# Pairing a minibinder with a strand edge of maltose O-acetyltransferase

This site on maltose O-acetyltransferase from Bacteroidia poses a mixed chemical problem. Its short strands and connecting loops present backbone groups that need hydrogen-bond partners, interspersed with hydrophobic, polar and acidic side chains. A binder has to replace the water around those backbone groups while fitting its own side chains to an uneven surface. Every structure and every effect on binding described here is a computational prediction, not a measurement.

Target sequence: MILGGIKTGDEVNIYPSVSFNHVVFGNNLKIGKECQLFGAPDMPLLIGDNTIIGMYVIIDGSCAKIHIGKNVSIAQQTVIVADWQVVDGSKTAGYFAVKSAPITIGNNTWIGSSCVIAPGVTIGECCIIATNSYVAEDVPSYSVYGGSPARLIKVLNPEELG

Starting minibinder, 73 residues: VDFDKKLQRLTLRVSDYYSLTFTQRGDDITGRVEPNENYSDEDAAFNFKKNVERFLKKEGYKSLDELFKEYLQ

Predicted complex (target, then binder):
Amino acid sequence: MILGGIKTGDEVNIYPSVSFNHVVFGNNLKIGKECQLFGAPDMPLLIGDNTIIGMYVIIDGSCAKIHIGKNVSIAQQTVIVADWQVVDGSKTAGYFAVKSAPITIGNNTWIGSSCVIAPGVTIGECCIIATNSYVAEDVPSYSVYGGSPARLIKVLNPEELG
Amino acid sequence: VDFDKKLQRLTLRVSDYYSLTFTQRGDDITGRVEPNENYSDEDAAFNFKKNVERFLKKEGYKSLDELFKEYLQ
């Protein structure tokens, strides 16, 4: 179903004070209170089936595409932003060339609370991102990463997963 | 349906507990789920599709786009 440029599945359950635009909701979603979920007109924010987004989460794909997979858990106060805004003309504005880049979060991945996912990061499937992590590099599937900046903690055995 | 022309904001009372607002700024229409005065600190979530479809049918609109076209610029 398309609702004012917002495509939504069934059983999308949203708690109070959530703001959203340019978003495609899958089926069976729970979105905690005070979230901000933004995509772009030609590159909508995609949120896959059976995903849970905790309270006070910011997902800002207004400048580059963000794709959240199926069965993803994003704990409270995590920030996923595909763009680092900097004032035009600032002497630091050109130091890092990349100011926006897409983000992908693979299926079955669990992102802990209070994480920051930087522009251009791909997190694979079946990953765990420890609470309070700054993820600024790709995370291979079946990995546990943590820290600021996040680094590999452990490789997961697929047979240990449900 | 309540429309605030100055803010370019539509407010839809979609249930006893929630309103859904849509605010236009430029080419963007931003939706927001707002608790009404009847809302309590219950964990009840707003079922987006069910409540919007029921509201549109009750008000005689085929879609949110039809409603936006009537009120928003």

In the starting model, the binder's fourth strand pairs with the backbone of target Ser17, Val18 and Phe20. The following loop and the start of the first helix form backbone hydrogen bonds with target Ile14 and Val12. Each mutant is made from, and compared with, the best design so far, called the parent sequence.

## The pairing strand and its surroundings

For the G31A, V33T and A45P mutant, the predicted strength of binding grows. On the fourth strand, binder Ala31 keeps glycine's backbone hydrogen bond with target Phe20 and adds a methyl group against that residue, while binder Leu20 loses touch with it. Binder Thr33 retains valine's strand pairing and its contact with target Ile14, and adds hydrogen bonds to the backbone of target Tyr15, Ser17 and Val18. In the loop, binder Pro45 rests on target Asn13 and Tyr15 as alanine does, and may stiffen the chain. This mutant cannot show which substitution matters, and all three pass into the parent sequence.

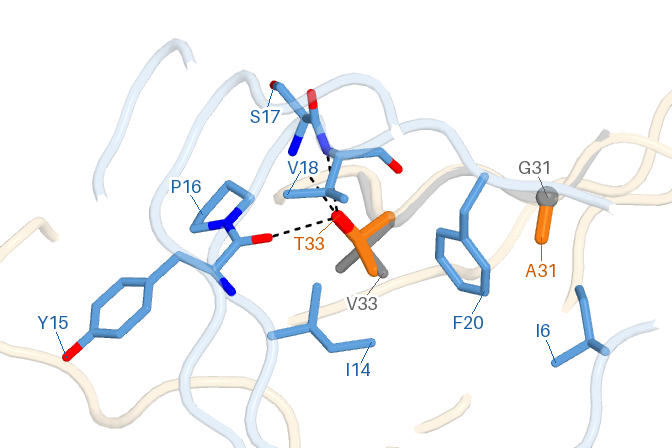
V33T and G31A near target Ile14, Tyr15, Ser17, Val18 and Phe20, with old side chains gray, new ones orange and target residues blue. Here and below, any dashes link polar atoms that lie close in one sampled model; a bond that most other predictions lack is treated as absent in the text.

With A31E, N47G and D65K in place, the binder is predicted to fall far short of the parent sequence. No reliable pose emerges, so only the old contacts offer clues. Binder Ala31 lies against target Phe20, binder Asn47 in the loop hydrogen-bonds to target Glu11, and binder Asp65 in the second helix grazes target Ile2 and Leu3. Burying a carboxylate beside an aromatic ring is a plausible cost, but the other substitutions may contribute.

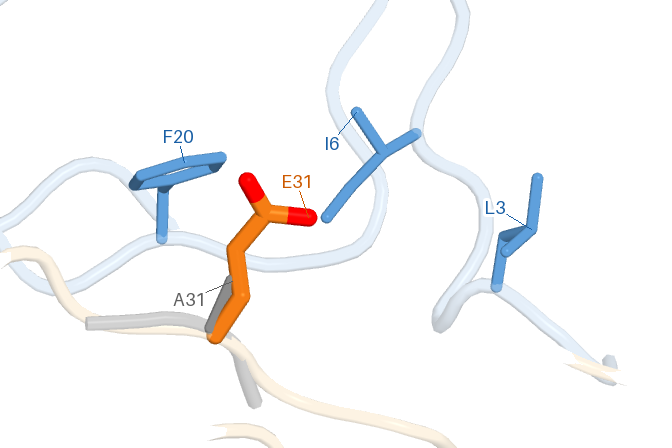
A31E laid onto the parent's pose, near target Leu3, Ile6 and Phe20.

The computed outcome of D27E, A31M and L64M for engagement of the target is a loss. Binder Met31 keeps both interactions with target Phe20 and also reaches target Gly4 and Ile6. Binder loop position 27 makes no lasting contact with either side chain, and position 64, in the second helix, stays against target Leu3. The added contacts do not explain the decline. Methionine may crowd a space that suits alanine, though its effect is not isolated.

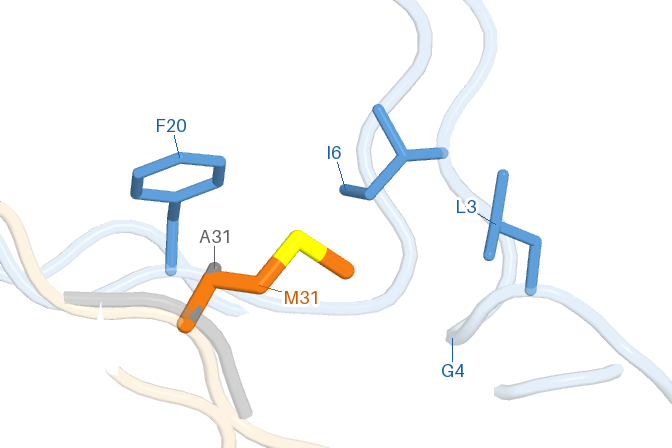
A31M among target Leu3, Gly4, Ile6 and Phe20.

Predicted binding to the target after T33F is sharply reduced. Binder Phe33 preserves the strand pairing and spreads over target Ile14, Tyr15 and Pro16, and binder Ala44 comes to touch target Tyr15. Threonine's side-chain hydrogen bonds disappear, but the starting valine lacks them too. The likelier difficulty is fitting a large ring so close to the target's backbone.

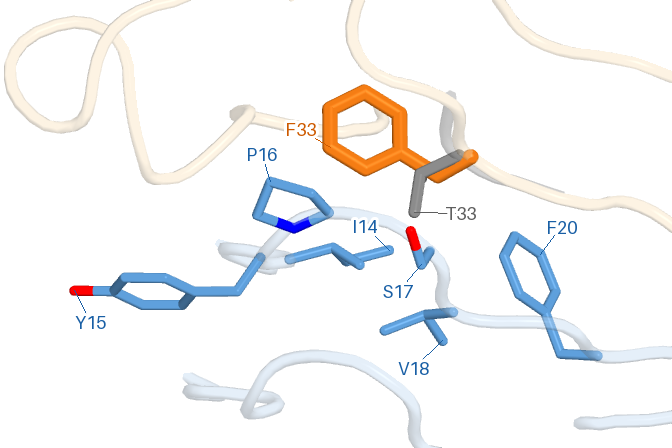
T33F beside target Ile14, Tyr15, Pro16, Ser17 and Val18.

## The helices and the target's hydrophobic surface

Introducing I29H, P45Y and F48D is expected to lower binding greatly. In the parent, binder Phe48 extends from the first helix onto target Ile6, Thr8, Ile14 and Phe20. Aspartate keeps the backbone bond to target Val12 and hydrogen-bonds to the backbone of target Ile14, the only residue it still packs against. On the fourth strand, binder His29 trades contact with target Ile2 for a backbone hydrogen bond to target Asn21, while binder Tyr45 keeps proline's partners.

Neighbouring contacts rearrange: binder Asp28 and Asn47 gain interactions, but the links from binder Tyr18, Thr30 and Phe46 to target Pro16, Asn21 and Ile14, respectively, are lost. A charge on the hydrophobic patch is a reasonable suspect, although the three substitutions cannot be separated.

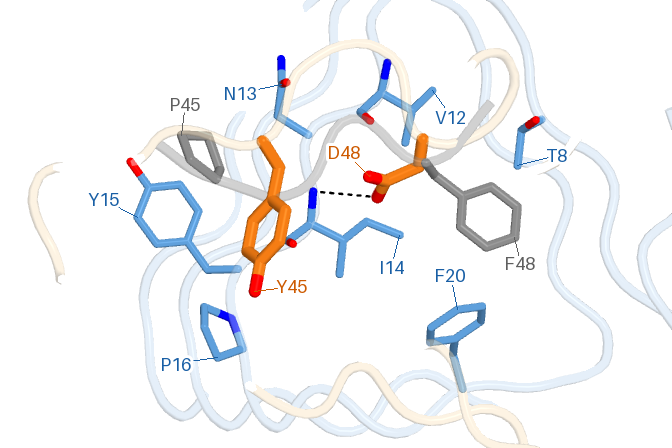
F48D and P45Y with target Thr8, Val12, Asn13, Ile14, Tyr15 and Phe20.

For F48L, the computed verdict is neutral, and the parent sequence keeps phenylalanine. Binder Leu48 holds the backbone bond to target Val12 and still covers target Thr8, Ile14 and Phe20, exchanging contact with target Ile6 for Val12 and Phe25. Binder Phe68 also picks up target Gly4. An aromatic ring therefore seems unnecessary here when a branched hydrophobic side chain covers similar ground.

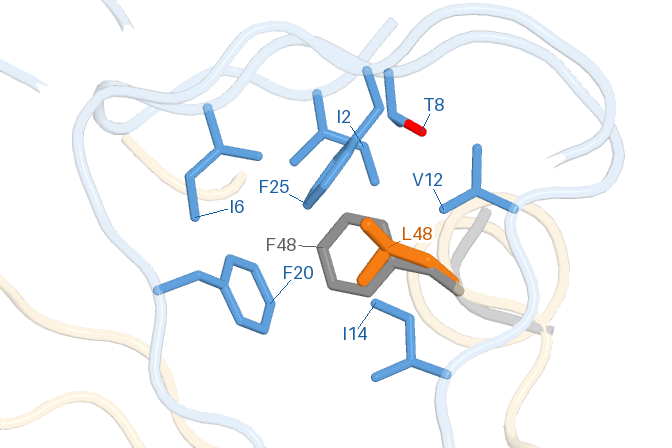
F48L among target Ile6, Thr8, Val12, Ile14, Phe20 and Phe25.

For the L64N mutant, modelled binding weakens. Binder position 64 still meets target Leu3 from the second helix. New contacts even appear, between binder Phe48 and target Leu3, and from binder Lys49 and Val52 to target Met1. The pattern of contacts alone does not explain the loss, but an amide is probably a poorer partner for the target's leucine, since it sheds water without gaining a hydrogen bond there.

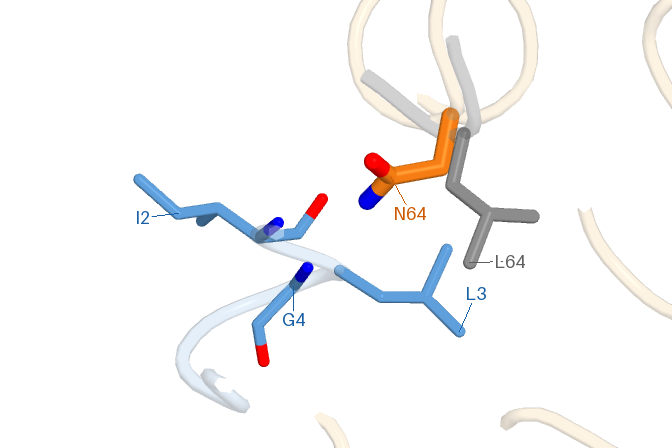
L64N beside target Ile2, Leu3 and Gly4.

With F68D in place, the binder appears to match the parent sequence in predicted affinity, and the substitution is not kept. Binder Phe68, a turn further along the second helix, touches target Ile2 and Leu3, whereas aspartate touches only Leu3. Tolerance of so different a side chain suggests a position at the rim, where a charge can stay hydrated.

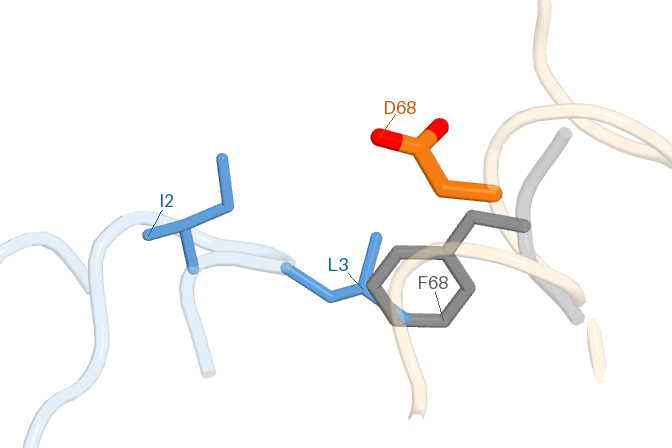
F68D next to target Ile2 and Leu3.

## Around the target's Tyr15–Pro16 turn

The predicted outcome of Y18E is weaker engagement of the target. Binder Tyr18, on the third strand, lies against target Pro16, while glutamate finds no steady partner. New contacts from binder Thr33 to target Pro16 and from binder Glu53 to target Met1 apparently do not compensate. Aromatic faces pack well on proline rings, and losing that pairing is the likely cost.

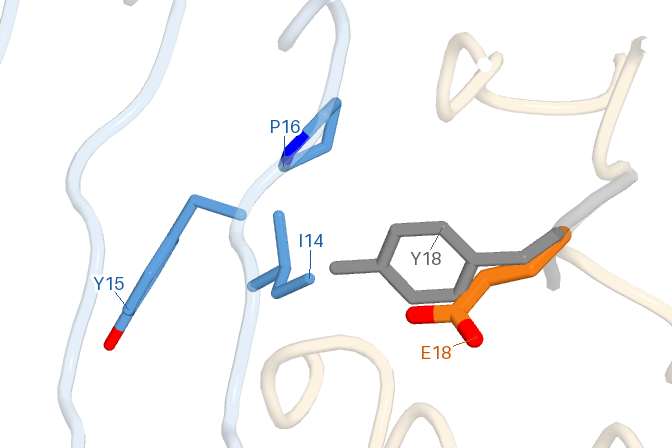
Y18E near target Ile14, Tyr15 and Pro16.

Computed binding after P45I, F48M and K69I is much reduced, yet the contacts change little and do not explain the drop. Binder Ile45 still meets target Asn13 and Tyr15. Binder Met48 keeps the backbone bond and most of phenylalanine's packing, swapping target Ile6 for Val12, and position 69 in the binder's second helix has no stable contact either way. Binder Ala44 and Phe46 even add packing on target Tyr15 and Ile14, respectively. Greater flexibility, from losing proline or adding methionine, is one possible cause.

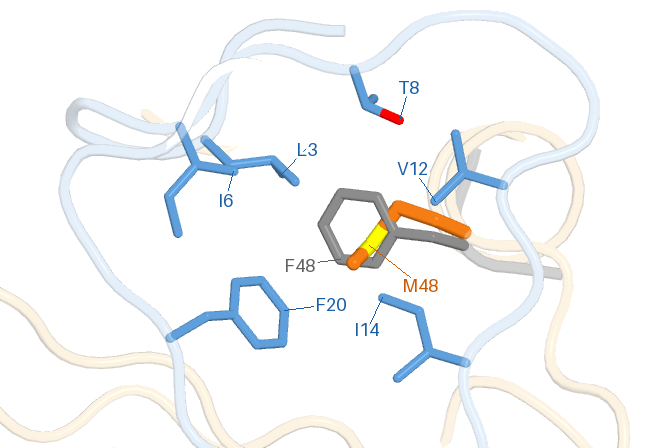
F48M among target Ile6, Thr8, Val12, Ile14 and Phe20.

Introducing D28R, Y39P and L64I lowers predicted binding. On the fourth strand, binder Arg28 replaces aspartate's hydrogen bond to target His22 with packing on that residue and a bond to the backbone of target Gly39. Binder Pro39, in the loop, loses tyrosine's contact with target Pro16, and binder Ile64 no longer stays on target Leu3. The lost nonpolar contacts may outweigh anything arginine adds, though no single substitution can be blamed.

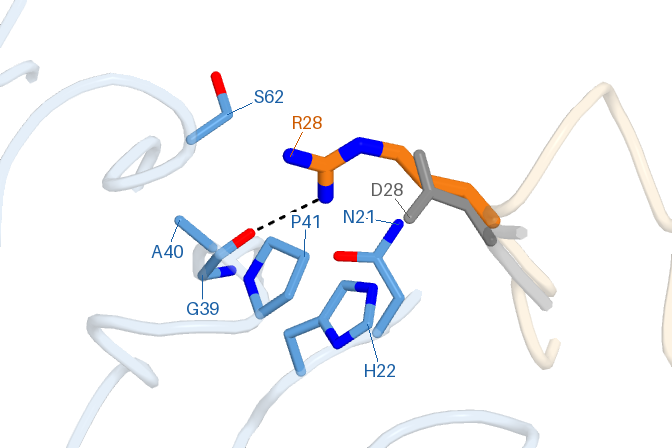
D28R near target Asn21, His22, Gly39 and Pro41.

For T33E, the computed verdict is a large loss. Binder Glu33 maintains the strand pairing and a side-chain bond to the backbone of target Ser17, but gives up those to target Tyr15 and Val18 and shifts its packing from target Ile14 to Pro16. Binder Ala44 and Phe48 gain contacts with target Tyr15 and Leu3, respectively. Together with T33F, this suggests a space suited to a short, beta-branched residue, with burial of charge a possible further penalty.

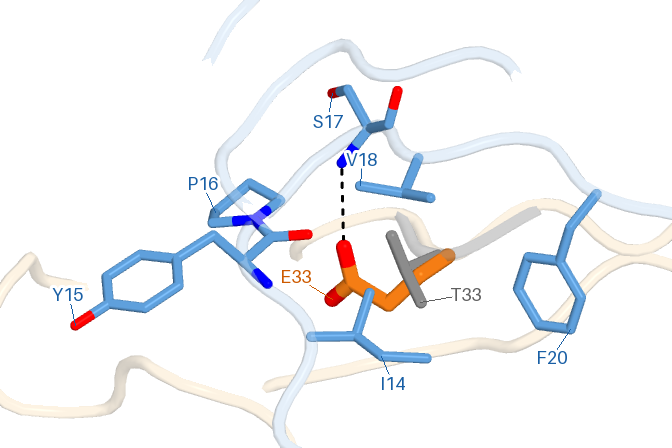
T33E beside target Ile14, Tyr15, Pro16, Ser17 and Val18.

## The binder's loop and adjoining sheet

For the F46M mutant, the predicted strength of binding rises. In the parent, binder Phe46 engages target Ile14 only through a backbone hydrogen bond from the loop. Methionine preserves that bond and also packs against the isoleucine, probably because its flexible chain can settle where a rigid ring fits less readily. F46M joins the parent sequence.

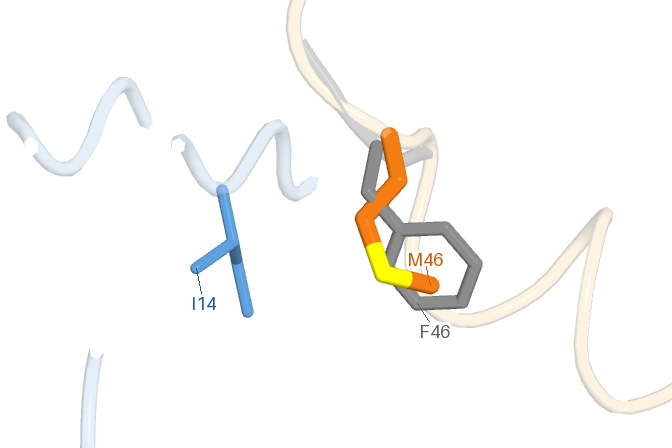
F46M next to target Ile14.

With T33V, N47D and F48L in place, the binder is predicted to perform about as well as this new parent sequence, and none of the three is carried forward. Binder Val33 loses the hydroxyl's hydrogen bonds but keeps the strand pairing and contact with target Ile14. Binder Asp47 puts a negative charge near target Glu11 in place of a hydrogen bond. Binder Leu48 gives up target Ile6 and adds packing on target Leu3, Val12 and Phe25, while binder Lys49 leaves target Thr8. These effects could each be small, or they could cancel.

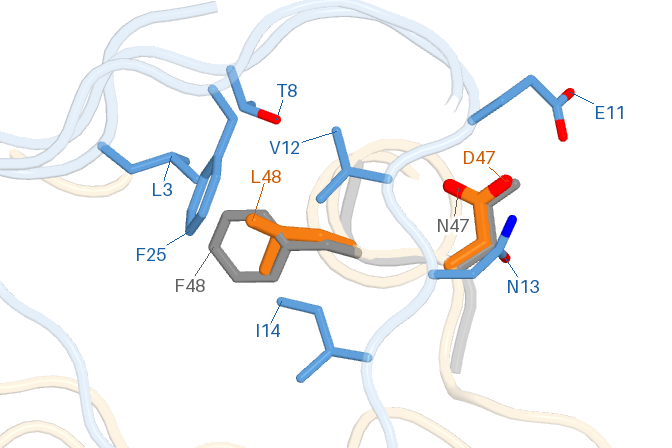
F48L and N47D with target Leu3, Thr8, Glu11, Val12, Ile14 and Phe25.

The modelled outcome of F22S is a severe loss of engagement. Binder Phe22 reaches from the third strand to target Leu3, and with serine there the binder cannot be placed with confidence. A small polar side chain cannot supply the same hydrophobic surface. The ring may also support the binder's own fold, although the interface contacts cannot establish that.

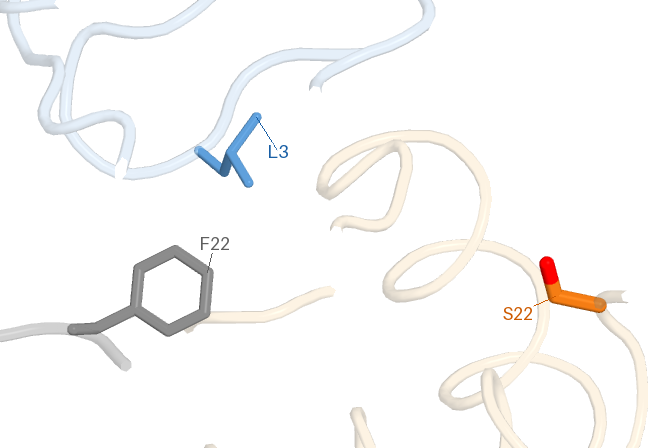
F22S laid onto the parent's pose, beside target Leu3.

Predicted binding after N47D alone is essentially unchanged, and asparagine stays in the parent sequence. The hydrogen bond to target Glu11 disappears, leaving binder Asp47 just brushing target Glu11, Val12 and Asn13. Elsewhere, binder Asp65 gains a bond to the backbone of target Gly4, and binder Phe22 loses contact with target Leu3. The asparagine's bond thus seems dispensable, and the F22S result probably reflects more than a lost contact with that leucine.

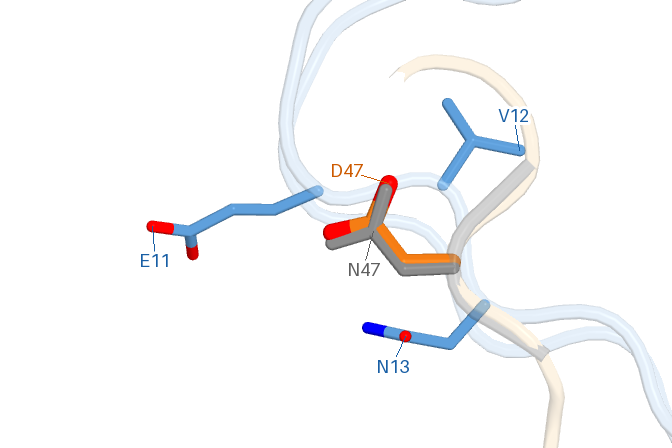
N47D near target Glu11, Val12 and Asn13.

Introducing F22L, A31D and R32F is predicted to weaken binding drastically, and yields no dependable model of the complex. In the parent, binder Phe22 meets target Leu3 and binder Ala31 meets target Phe20, while binder Arg32 lies along target Ser17 and hydrogen-bonds to target Ser19. Phenylalanine cannot make that side-chain bond, and aspartate would bring charge to a nonpolar contact. The resemblance to the mutant containing A31E is suggestive, but neither isolates that position.

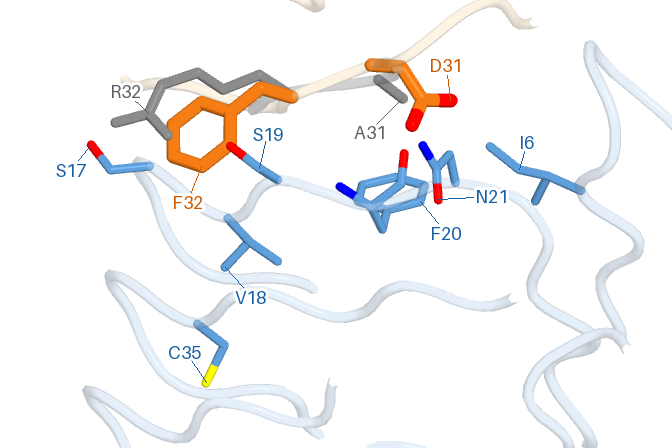
A31D and R32F laid onto the parent's pose, near target Ile6, Ser17, Ser19 and Phe20.

For T33V alone, the computed verdict is no appreciable change, so threonine is retained. Binder Val33 still packs against target Ile14 and pairs with target Ser17 and Val18, without the hydroxyl's bonds to the target backbone. Shape appears to matter more here than those bonds. By inference, the first mutant's gain owes more to G31A, A45P or both, although the surrounding sequence now differs.

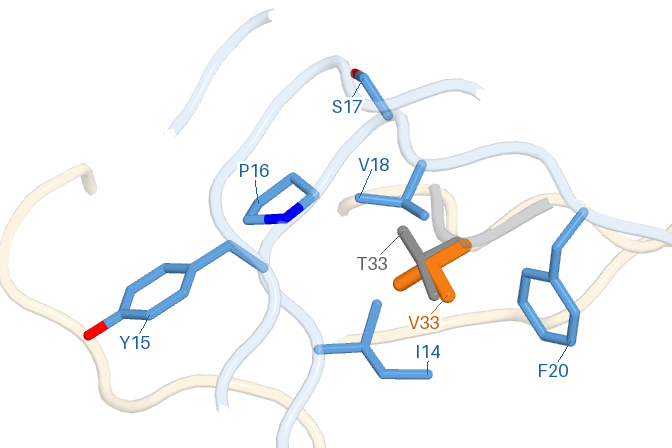
T33V beside target Ile14, Tyr15, Ser17 and Val18.

## The interface as a whole

The best design carries G31A, V33T, A45P and F46M. It is predicted to bind far better than the starting design, and its interface is modelled with confidence.

Final sequence: VDFDKKLQRLTLRVSDYYSLTFTQRGDDITARTEPNENYSDEDAPMNFKKNVERFLKKEGYKSLDELFKEYLQ

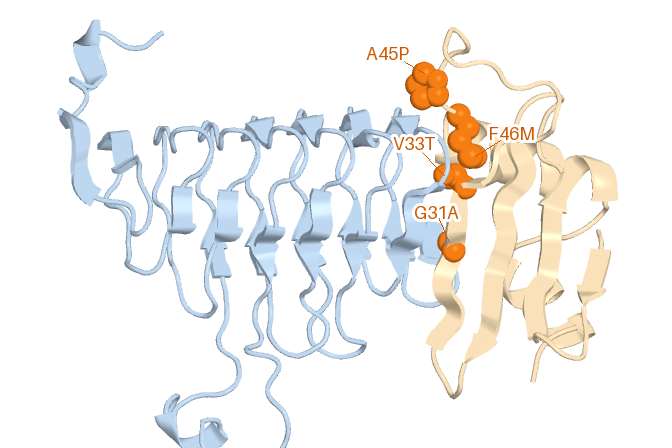
The final complex, with the target pale blue, the binder pale orange and the side chains that differ from the start as orange spheres.

The predictions favor a binder that pairs backbones along two stretches: binder positions 31 and 33 with target Phe20, Ser17 and Val18, and binder positions 46 and 48 with target Ile14 and Val12. On the binder, they favor threonine or valine at 33, methionine over phenylalanine at 46, and phenylalanine or leucine at 48. Alanine at 31 and proline at 45 belong to the favored combination, though neither is tested alone. Around this centre, the models prefer binder Tyr18 against target Pro16, and binder Phe22 and Leu64 near target Leu3. Binder positions 47 and 68 each tolerate aspartate.

The predictions argue against a large ring or a long acidic side chain at binder position 33, and against polar replacements for binder Tyr18, Phe22 or Leu64. With less certainty, because the evidence comes from combined substitutions, they disfavor long or acidic residues at 31, replacement of proline at 45, and aspartate or methionine at 48. Extra contacts often accompany weaker predicted binding here, so the size and polarity of each side chain are the better guide.